The target was a nucleotidyltransferase from unclassified Desulfobacteraceae.

Target sequence: MKRFLQKNREKILQLAYKHGASDVRVFDNPNPDHQNQIGFLVNLDQGRTLLDQGGLLMDLQELLNCEVYVFTEKGLKDDYRKRILKQAVVL

Starting minibinder sequence: MKKTKLTDPDGDLSADIIREDDGTVTIEIYDKNGNVVKRQTYNSDKPDDREYLFQAAAMMEALLAQ

Here is the predicted structure of the unmutated complex.
């Protein structure tokens, strides 16, 4: 887990809670064609929508000043699911 | 060029929000096979793409409700 993620851990978790996201995990380079990216893997509370997921994405990009992706496990493509789940670290 | 990606939680649709250097923003929505099912382009004087990401989310939800 990158050092700046540790510095922002409480703020990241507060943003996740704001949007109904829990079980926050992080992983690097969610898209191998792009660099300097952070992936967040979350569980969304029942009733939360793409607006919540998108809002969390944008809040995290603003906080961290880098490209951010937000996924649920079901939203991960089968090609990458095992690798990402193995790499992902609980925040 | 700057690209943001939003994937629906069930993986049925995904969207790219693409900002070009000239300030145009394109939303492209793909089905699970990679086919573009919707595309819209906007001119923007804002540096932040939050509104376009919310627009893309709304477009995806409308398509999923069909």
């Amino acid at each position: 887990m990158k050092r700046f993620l540790q510095k922002n851990r409480e703020k990241i978790l507060q943003l996740a809670y704001k949007h109904g996201a829990s079980d926050v995990r992080v992983f690097d380079n969610p898209n191998p064609d792009h660099q300097n990216q952070i992936g967040f893997l979350v569980n969304l509370d029942q009733g939360r929508t793409l607006l919540d997921q998108g809002g969390l994405l944008m809040d995290l990009q603003e906080l961290l000043n880098c490209e951010v992706y937000v996924f649920t496990e079901k939203g991960l493509k089968d090609d990458y699911r095992k690798r990402i789940l193995k790499q992902a670290v609980v925040l | 060029m700057k690209k943001t990606k939003l994937t629906d939680p069930d993986g049925d649709l995904s969207a790219d929000i693409i900002r070009e250097d000239d300030g145009t923003v394109t939303i492209e929505i793909y089905d699970k096979n990679g086919n573009v099912v919707k595309r819209q382009t906007y001119n923007s004087d804002k540096p932040d793409d939050r509104e376009y990401l919310f627009q893309a989310a709304a477009m995806m939800e409308a398509l999923l409700a069909q």

All structures and outcomes described here were predicted by computation, and none was tested experimentally.

The first design carried Lys5Thr, in the binder's first strand, where lysine had rested against target Tyr69. The variant was predicted to be strongly affinity-enhancing and replaced the starting sequence as the incumbent, the best design so far. Thr5 kept the contact, and binder Leu6 gained one with target Gly54. Threonine branches at its beta carbon and suits strands, so it may have steadied this segment against the target.

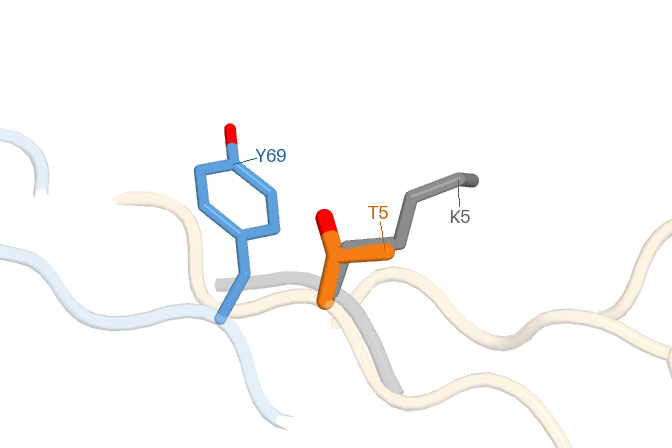
Lys5Thr beside target Tyr69, with the old side chain in gray, the new one in orange and the target in blue. These views use one predicted model apiece and draw its polar contacts as dashes; the text follows the consensus of the predictions, so the two can differ.

Gly11Arg altered a binder loop position that had only grazed target Lys74 and Gly75. Against the incumbent, the computed outcome was strongly negative for binding. No reliable pose emerged. The loop may need glycine's backbone freedom, or may lack room for a large side chain.

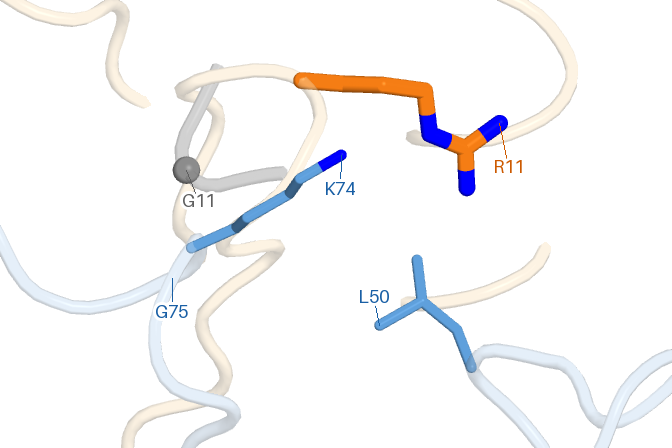
Gly11Arg, superimposed on the earlier design's pose, near target Leu50, Lys74 and Gly75.

The next design combined Thr7Val and Asp10Glu. Binder Thr7, in the first strand, had touched target Phe71 and made a backbone hydrogen bond to target Gln53, while loop residue Asp10 had scarcely reached target Lys74 and Gly75. The pair rendered the binder more potent in prediction and was carried forward. Val7 preserved the strand's contacts and added target Gly75, and Glu10 formed a salt bridge with target Lys74, although binder Leu6 lost target Gly54. Either a less polar surface beside the phenylalanine or the longer reach of glutamate could have helped.

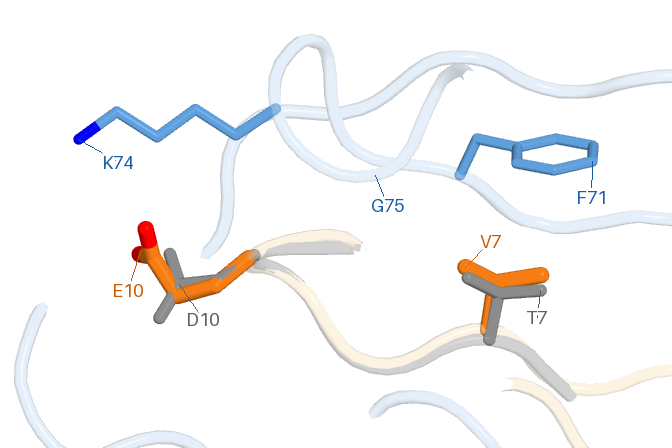
Thr7Val and Asp10Glu with target Phe71, Lys74 and Gly75.

Leu6Glu replaced a first-strand leucine that had lain against target Leu50 and Gln53. Of the two, incumbent and variant, the better predicted binder was by far the incumbent. The variant could not be placed with confidence. Burying a carboxylate beside a leucine would cost it its surrounding water without supplying a countercharge, a plausible reason for the loss.

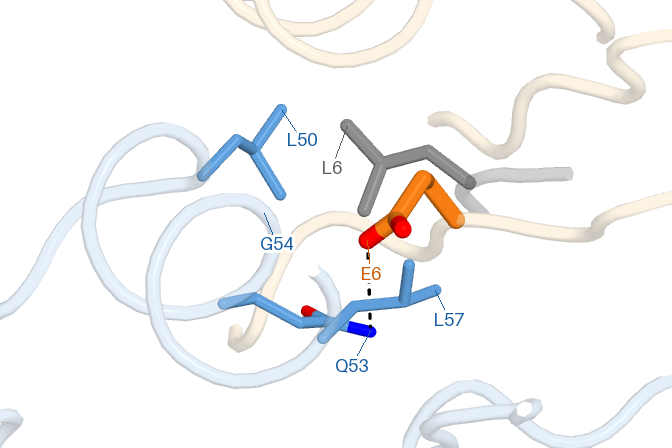
Leu6Glu among target Leu50, Gln53, Gly54 and Leu57.

Lys2Leu and Gly11Trp were introduced together. Binder Lys2, in the first strand, had made no lasting contact, and Gly11 had brushed target Lys74 and Gly75. Predicted binding was sharply down from the incumbent, and the bound arrangement was uncertain. A second bulky replacement for Gly11 fitted the idea that this loop needs a small or flexible residue, although Lys2Leu might also have contributed.

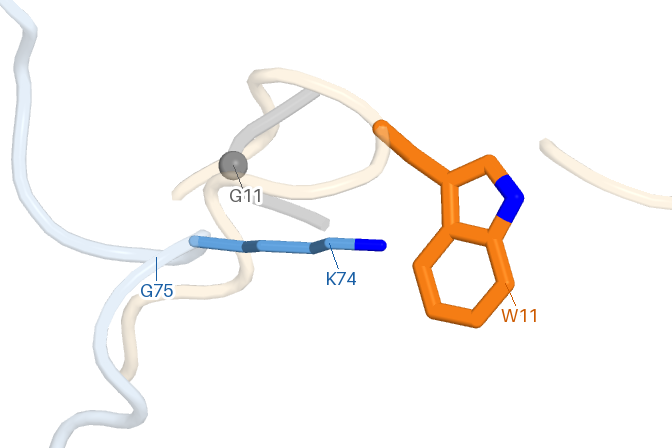
Gly11Trp, overlaid on the earlier design's pose, beside target Lys74 and Gly75.

Another design paired Thr4Met in the first strand with Glu61Tyr in the helix. Binder Thr4 had touched target Leu57, while Glu61 had leaned on target Leu50 and hydrogen-bonded to its backbone. The variant was computed to be strongly affinity-lowering. Met4 reached target Met58 as well as Leu57, and Tyr61 retained both kinds of interaction with target Leu50, but binder Asp8 lost its contact with that leucine. These modest changes did not readily explain so large a decline, and neither mutation could be singled out.

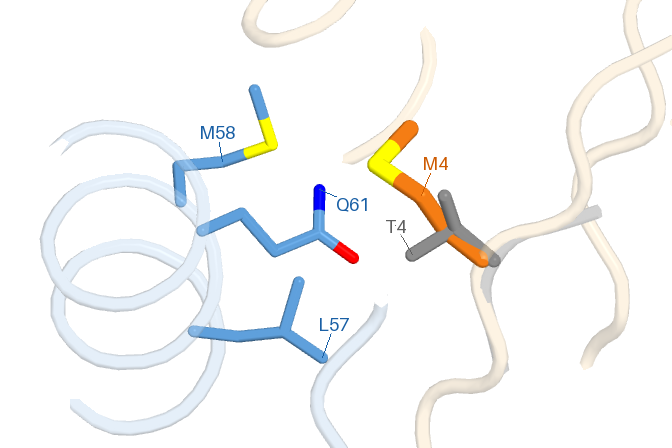
Thr4Met near target Leu57, Met58 and Gln61.

Glu61Arg, on its own, reversed the charge of the binder residue that had hydrogen-bonded to the backbone of target Leu50. The computed comparison with the incumbent was strongly negative for binding. Arg61 lay against target Thr49 and Leu50 without that bond, and binder Asp8 again parted from target Leu50. Glutamate can accept a hydrogen bond from a backbone amide, whereas the arginine side chain cannot, which probably accounted for part of the loss.

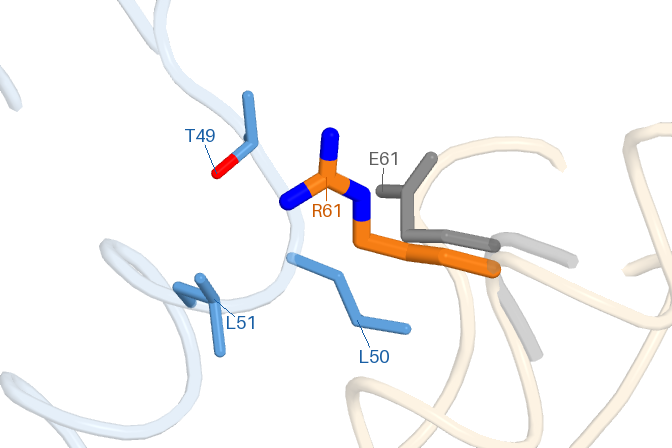
Glu61Arg alongside target Thr49, Leu50 and Leu51.

Phe54Ile removed an aromatic ring from the binder's helix, where it had covered target Leu51 and Gly55. The mutation was predicted to render the binder less potent. Ile54 kept only target Leu51, which binder Ala57 now touched as well. Isoleucine's branching close to the backbone may have fitted this helical site poorly.

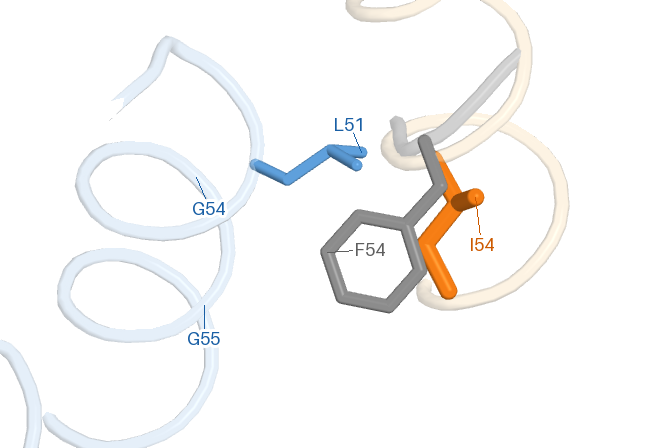
Phe54Ile facing target Leu51, Gly54 and Gly55.

Thr5Phe and Phe54Tyr changed the strand residue that had touched target Tyr69 and the helix residue that had covered target Leu51 and Gly55. Between incumbent and variant, neither was the clearly better predicted binder, so the incumbent stayed. Phe5 reached target Phe71 in addition to Tyr69, and Tyr54 preserved the old ring's contacts. Both sites appeared to tolerate these aromatic residues, although opposing effects could have cancelled.

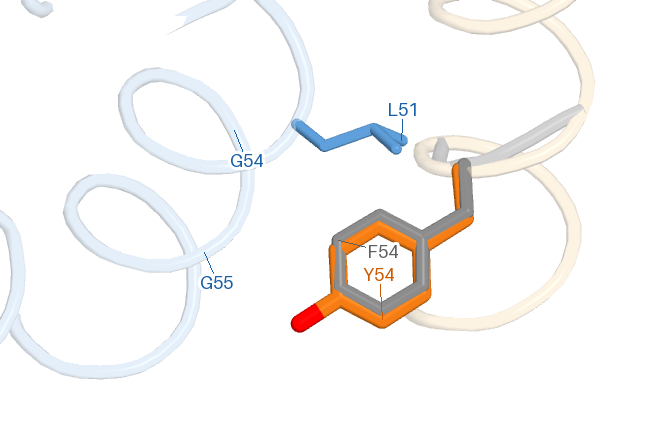
Phe54Tyr with target Leu51, Gly54 and Gly55.

Arg50Asn shortened a binder helix residue that had lain along target Met58 and formed salt bridges with target Asp59 and Glu62. With this mutation, modelled binding fell far below that of the incumbent. Asn50 still touched target Met58, as binder Phe54 now did, but the salt bridges disappeared, along with the contact between binder Asp8 and target Leu50. A short, neutral amide presumably lacked both the reach and the charge to complement this acidic patch.

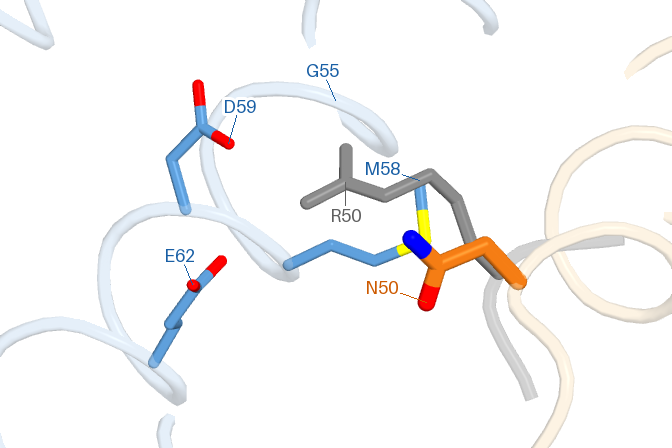
Arg50Asn opposite target Gly55, Met58, Asp59 and Glu62.

Pro9Ala changed a binder loop residue that had touched target Leu50 and used its backbone to hydrogen-bond with target Thr72 and Gly75. The variant was predicted to be affinity-enhancing and became the incumbent. Ala9 kept those bonds and settled against target Thr72 instead of Leu50. In the helix, binder Ala57 gained target Leu51, and binder Glu61 gained target Thr49. Removing proline's ring may have relaxed the loop and let the helix seat more closely.

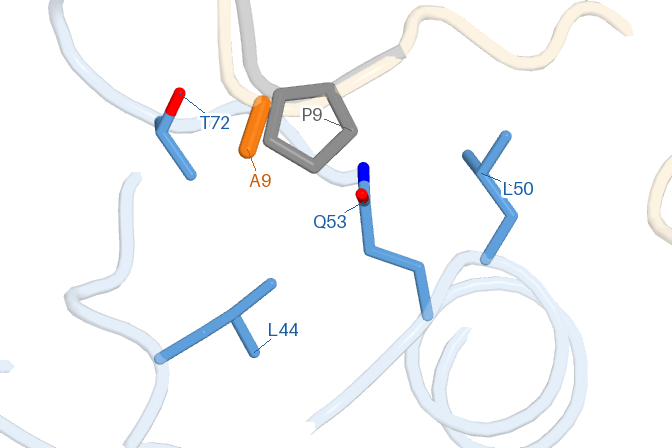
Pro9Ala among target Leu44, Leu50, Gln53 and Thr72.

Ser14Glu lay in the binder's second strand, where serine had no consistent contact with the target. The computed outcome was flat for binding, and the incumbent was retained. Glu14 did form a salt bridge with target Lys77. Charge pairs at the edge of an interface often barely repay the cost of shedding water and ordering flexible side chains, which may have been the case here.

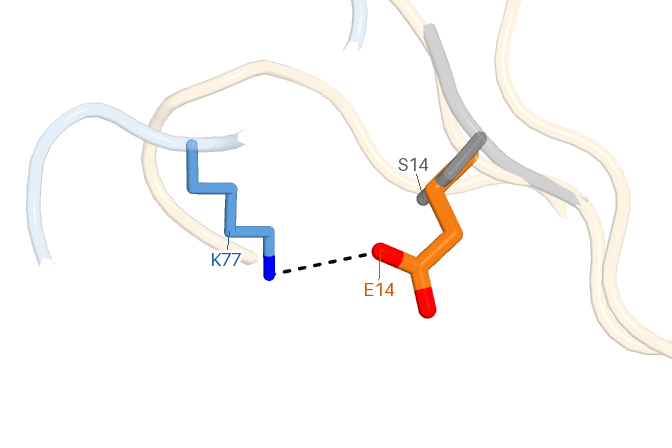
Ser14Glu beside target Lys77.

Phe54Leu placed an aliphatic side chain where the binder's ring had covered target Leu51 and Gly55. It rendered the binder neither more nor less potent in prediction and was not adopted. Leu54 touched only target Leu51, while binder Leu6 regained target Gly54. Because leucine and isoleucine both gave up target Gly55, that loss alone could not explain isoleucine's poorer result. Leucine's shape or greater preference for helices was a likelier distinction.

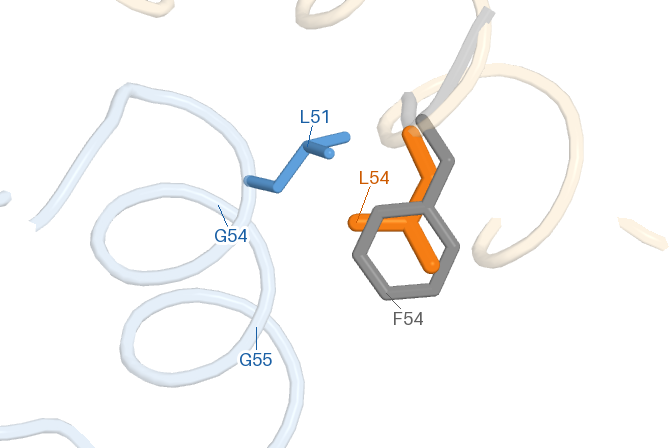
Phe54Leu opposite target Leu51, Gly54 and Gly55.

Val7Leu was combined with Ala57Glu. Binder Val7 had touched target Phe71 and Gly75 while its backbone bonded to target Gln53, and binder Ala57 had nestled against target Leu50 and Leu51. Of the two designs, the incumbent was expected to bind far better. The variant had no dependable pose. A charge pressed against the leucines seemed a likely cause, but the larger strand residue could also have interfered.

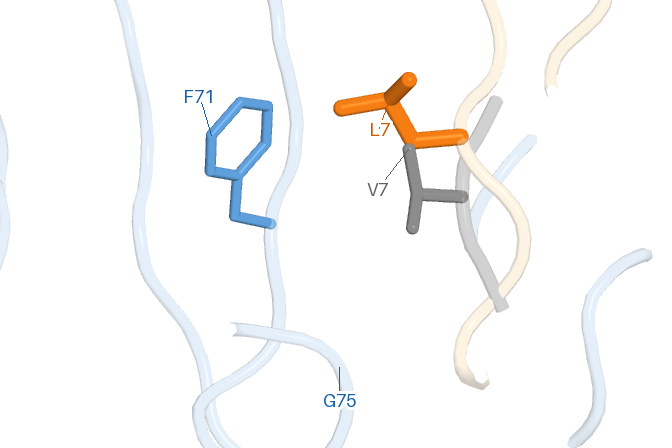
Val7Leu near target Phe71 and Gly75.

Arg50His and Ala57Met both altered the binder's helix. The arginine had engaged target Met58, Asp59 and Glu62, and the alanine target Leu50 and Leu51. Predicted binding was steeply down from the incumbent, with no trustworthy placement of the binder. Histidine is shorter than arginine and mostly neutral, while methionine needs much more room than alanine, so lost charge pairing, crowding or both may have been responsible.

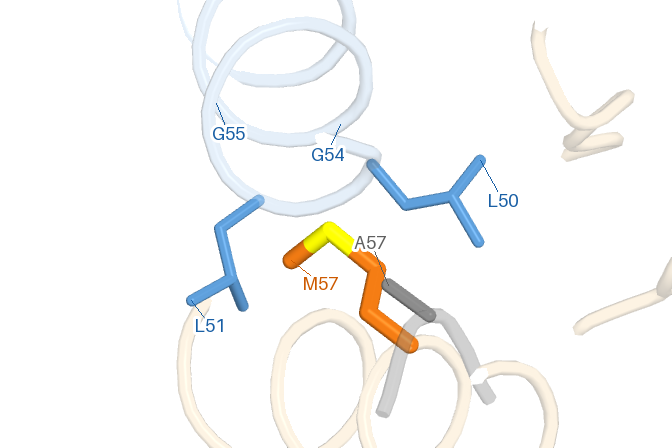
Ala57Met facing target Leu50, Leu51, Gly54 and Gly55.

Leu53Val and Ala58Glu also lay in the helix, where binder Leu53 had rested on target Gly54 and Met58, and binder Ala58 had skimmed target Leu51. This variant was computed to be affinity-enhancing and became the incumbent. Val53 kept the same partners and Glu58 remained marginal, while binder Leu6 lost its contacts with target Leu50 and Gln53. The contacts offered no clear explanation. Valine might have fitted more compactly, or glutamate might have suited a partly exposed site.

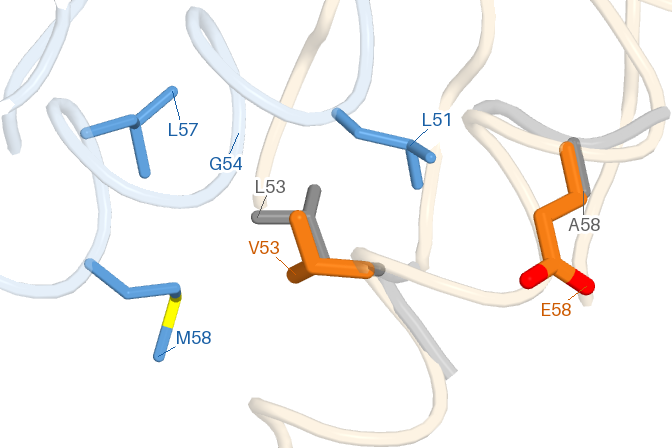
Leu53Val and Ala58Glu with target Leu51, Gly54, Leu57 and Met58.

Glu58Leu then replaced the newly acquired glutamate, which had hardly reached target Leu51. The computed comparison was flat for binding, leaving the incumbent in place. Leu58 made fuller contact with that leucine to no evident benefit. This tolerance suggested that the preceding gain had not required a negative charge at binder position 58.

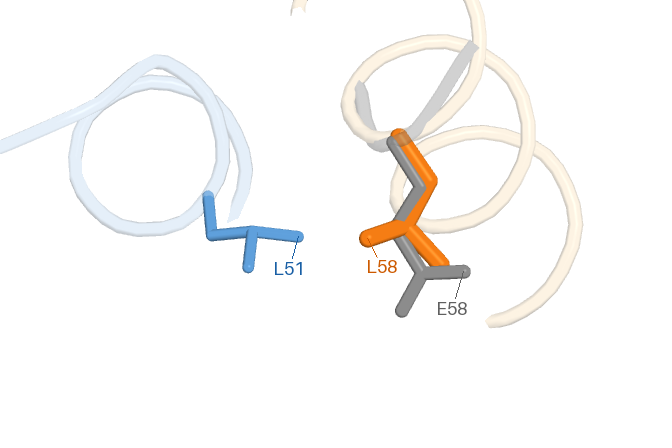
Glu58Leu beside target Leu51.

Glu61Ser shortened the helix residue that had touched target Thr49 and Leu50 and hydrogen-bonded to the latter's backbone. The mutation was predicted to render the binder less potent. Ser61 only grazed target Leu50, although binder Leu6 recovered its contacts with target Leu50 and Gln53. Serine can form hydrogen bonds, but it was probably too short to reach the target backbone here.

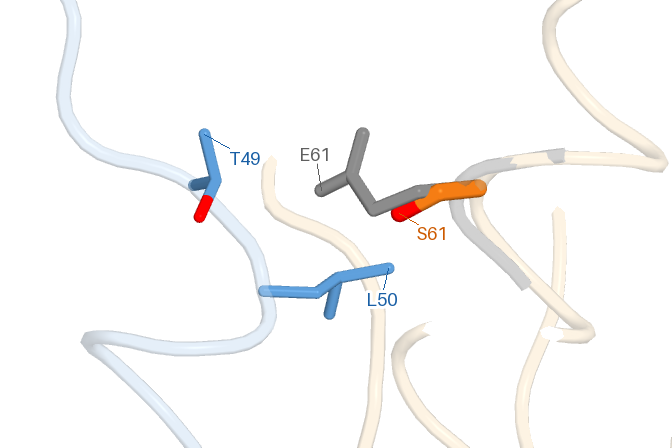
Glu61Ser near target Thr49 and Leu50.

The best design overall carried Lys5Thr, Thr7Val, Pro9Ala, Asp10Glu, Leu53Val and Ala58Glu. It was predicted to bind far better than the starting design, and its interface was modelled with confidence.

Final sequence: MKKTTLVDAEGDLSADIIREDDGTVTIEIYDKNGNVVKRQTYNSDKPDDREYVFQAAEMMEALLAQ

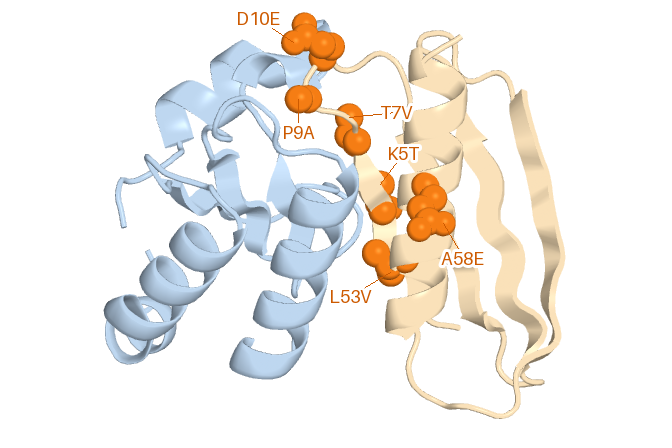
The final complex, with the target in pale blue, the binder in pale orange and the side chains that differ from the start as orange spheres.

The predictions favored a binder that gathered a strand, a loop and a helix around a largely nonpolar target surface. In the strand, they favored compact, beta-branched residues: Thr4 against target Leu57, Thr5 against target Tyr69, and Val7 against target Phe71 and Gly75. Backbone hydrogen bonds joined binder Val7 to target Gln53 and binder Ala9 to target Thr72 and Gly75, with alanine preferred to proline, and binder Asp8 rested on target Leu50. The salt bridge from binder Glu10 was not among the final contacts.

In the binder's helix, the predictions favored the long, positive Arg50 opposite target Asp59 and Glu62, and the long hydrogen-bond acceptor Glu61 at the backbone of target Leu50. Between them lay a nonpolar face, with Val53 against target Gly54 and Met58, phenylalanine or leucine at position 54 against target Leu51, the small Ala57 against target Leu50 and Leu51, and Met60 against target Leu50.

The binder changes disfavored on their own were glutamate at position 6, arginine at 11, asparagine at 50, isoleucine at 54, and arginine or serine at 61. Enlarging Ala57 also looked risky, although it was tried only alongside other mutations. Extra peripheral contacts from binder positions 14 and 58 left predicted binding about the same, suggesting that the fit of the central interface mattered more than its extension.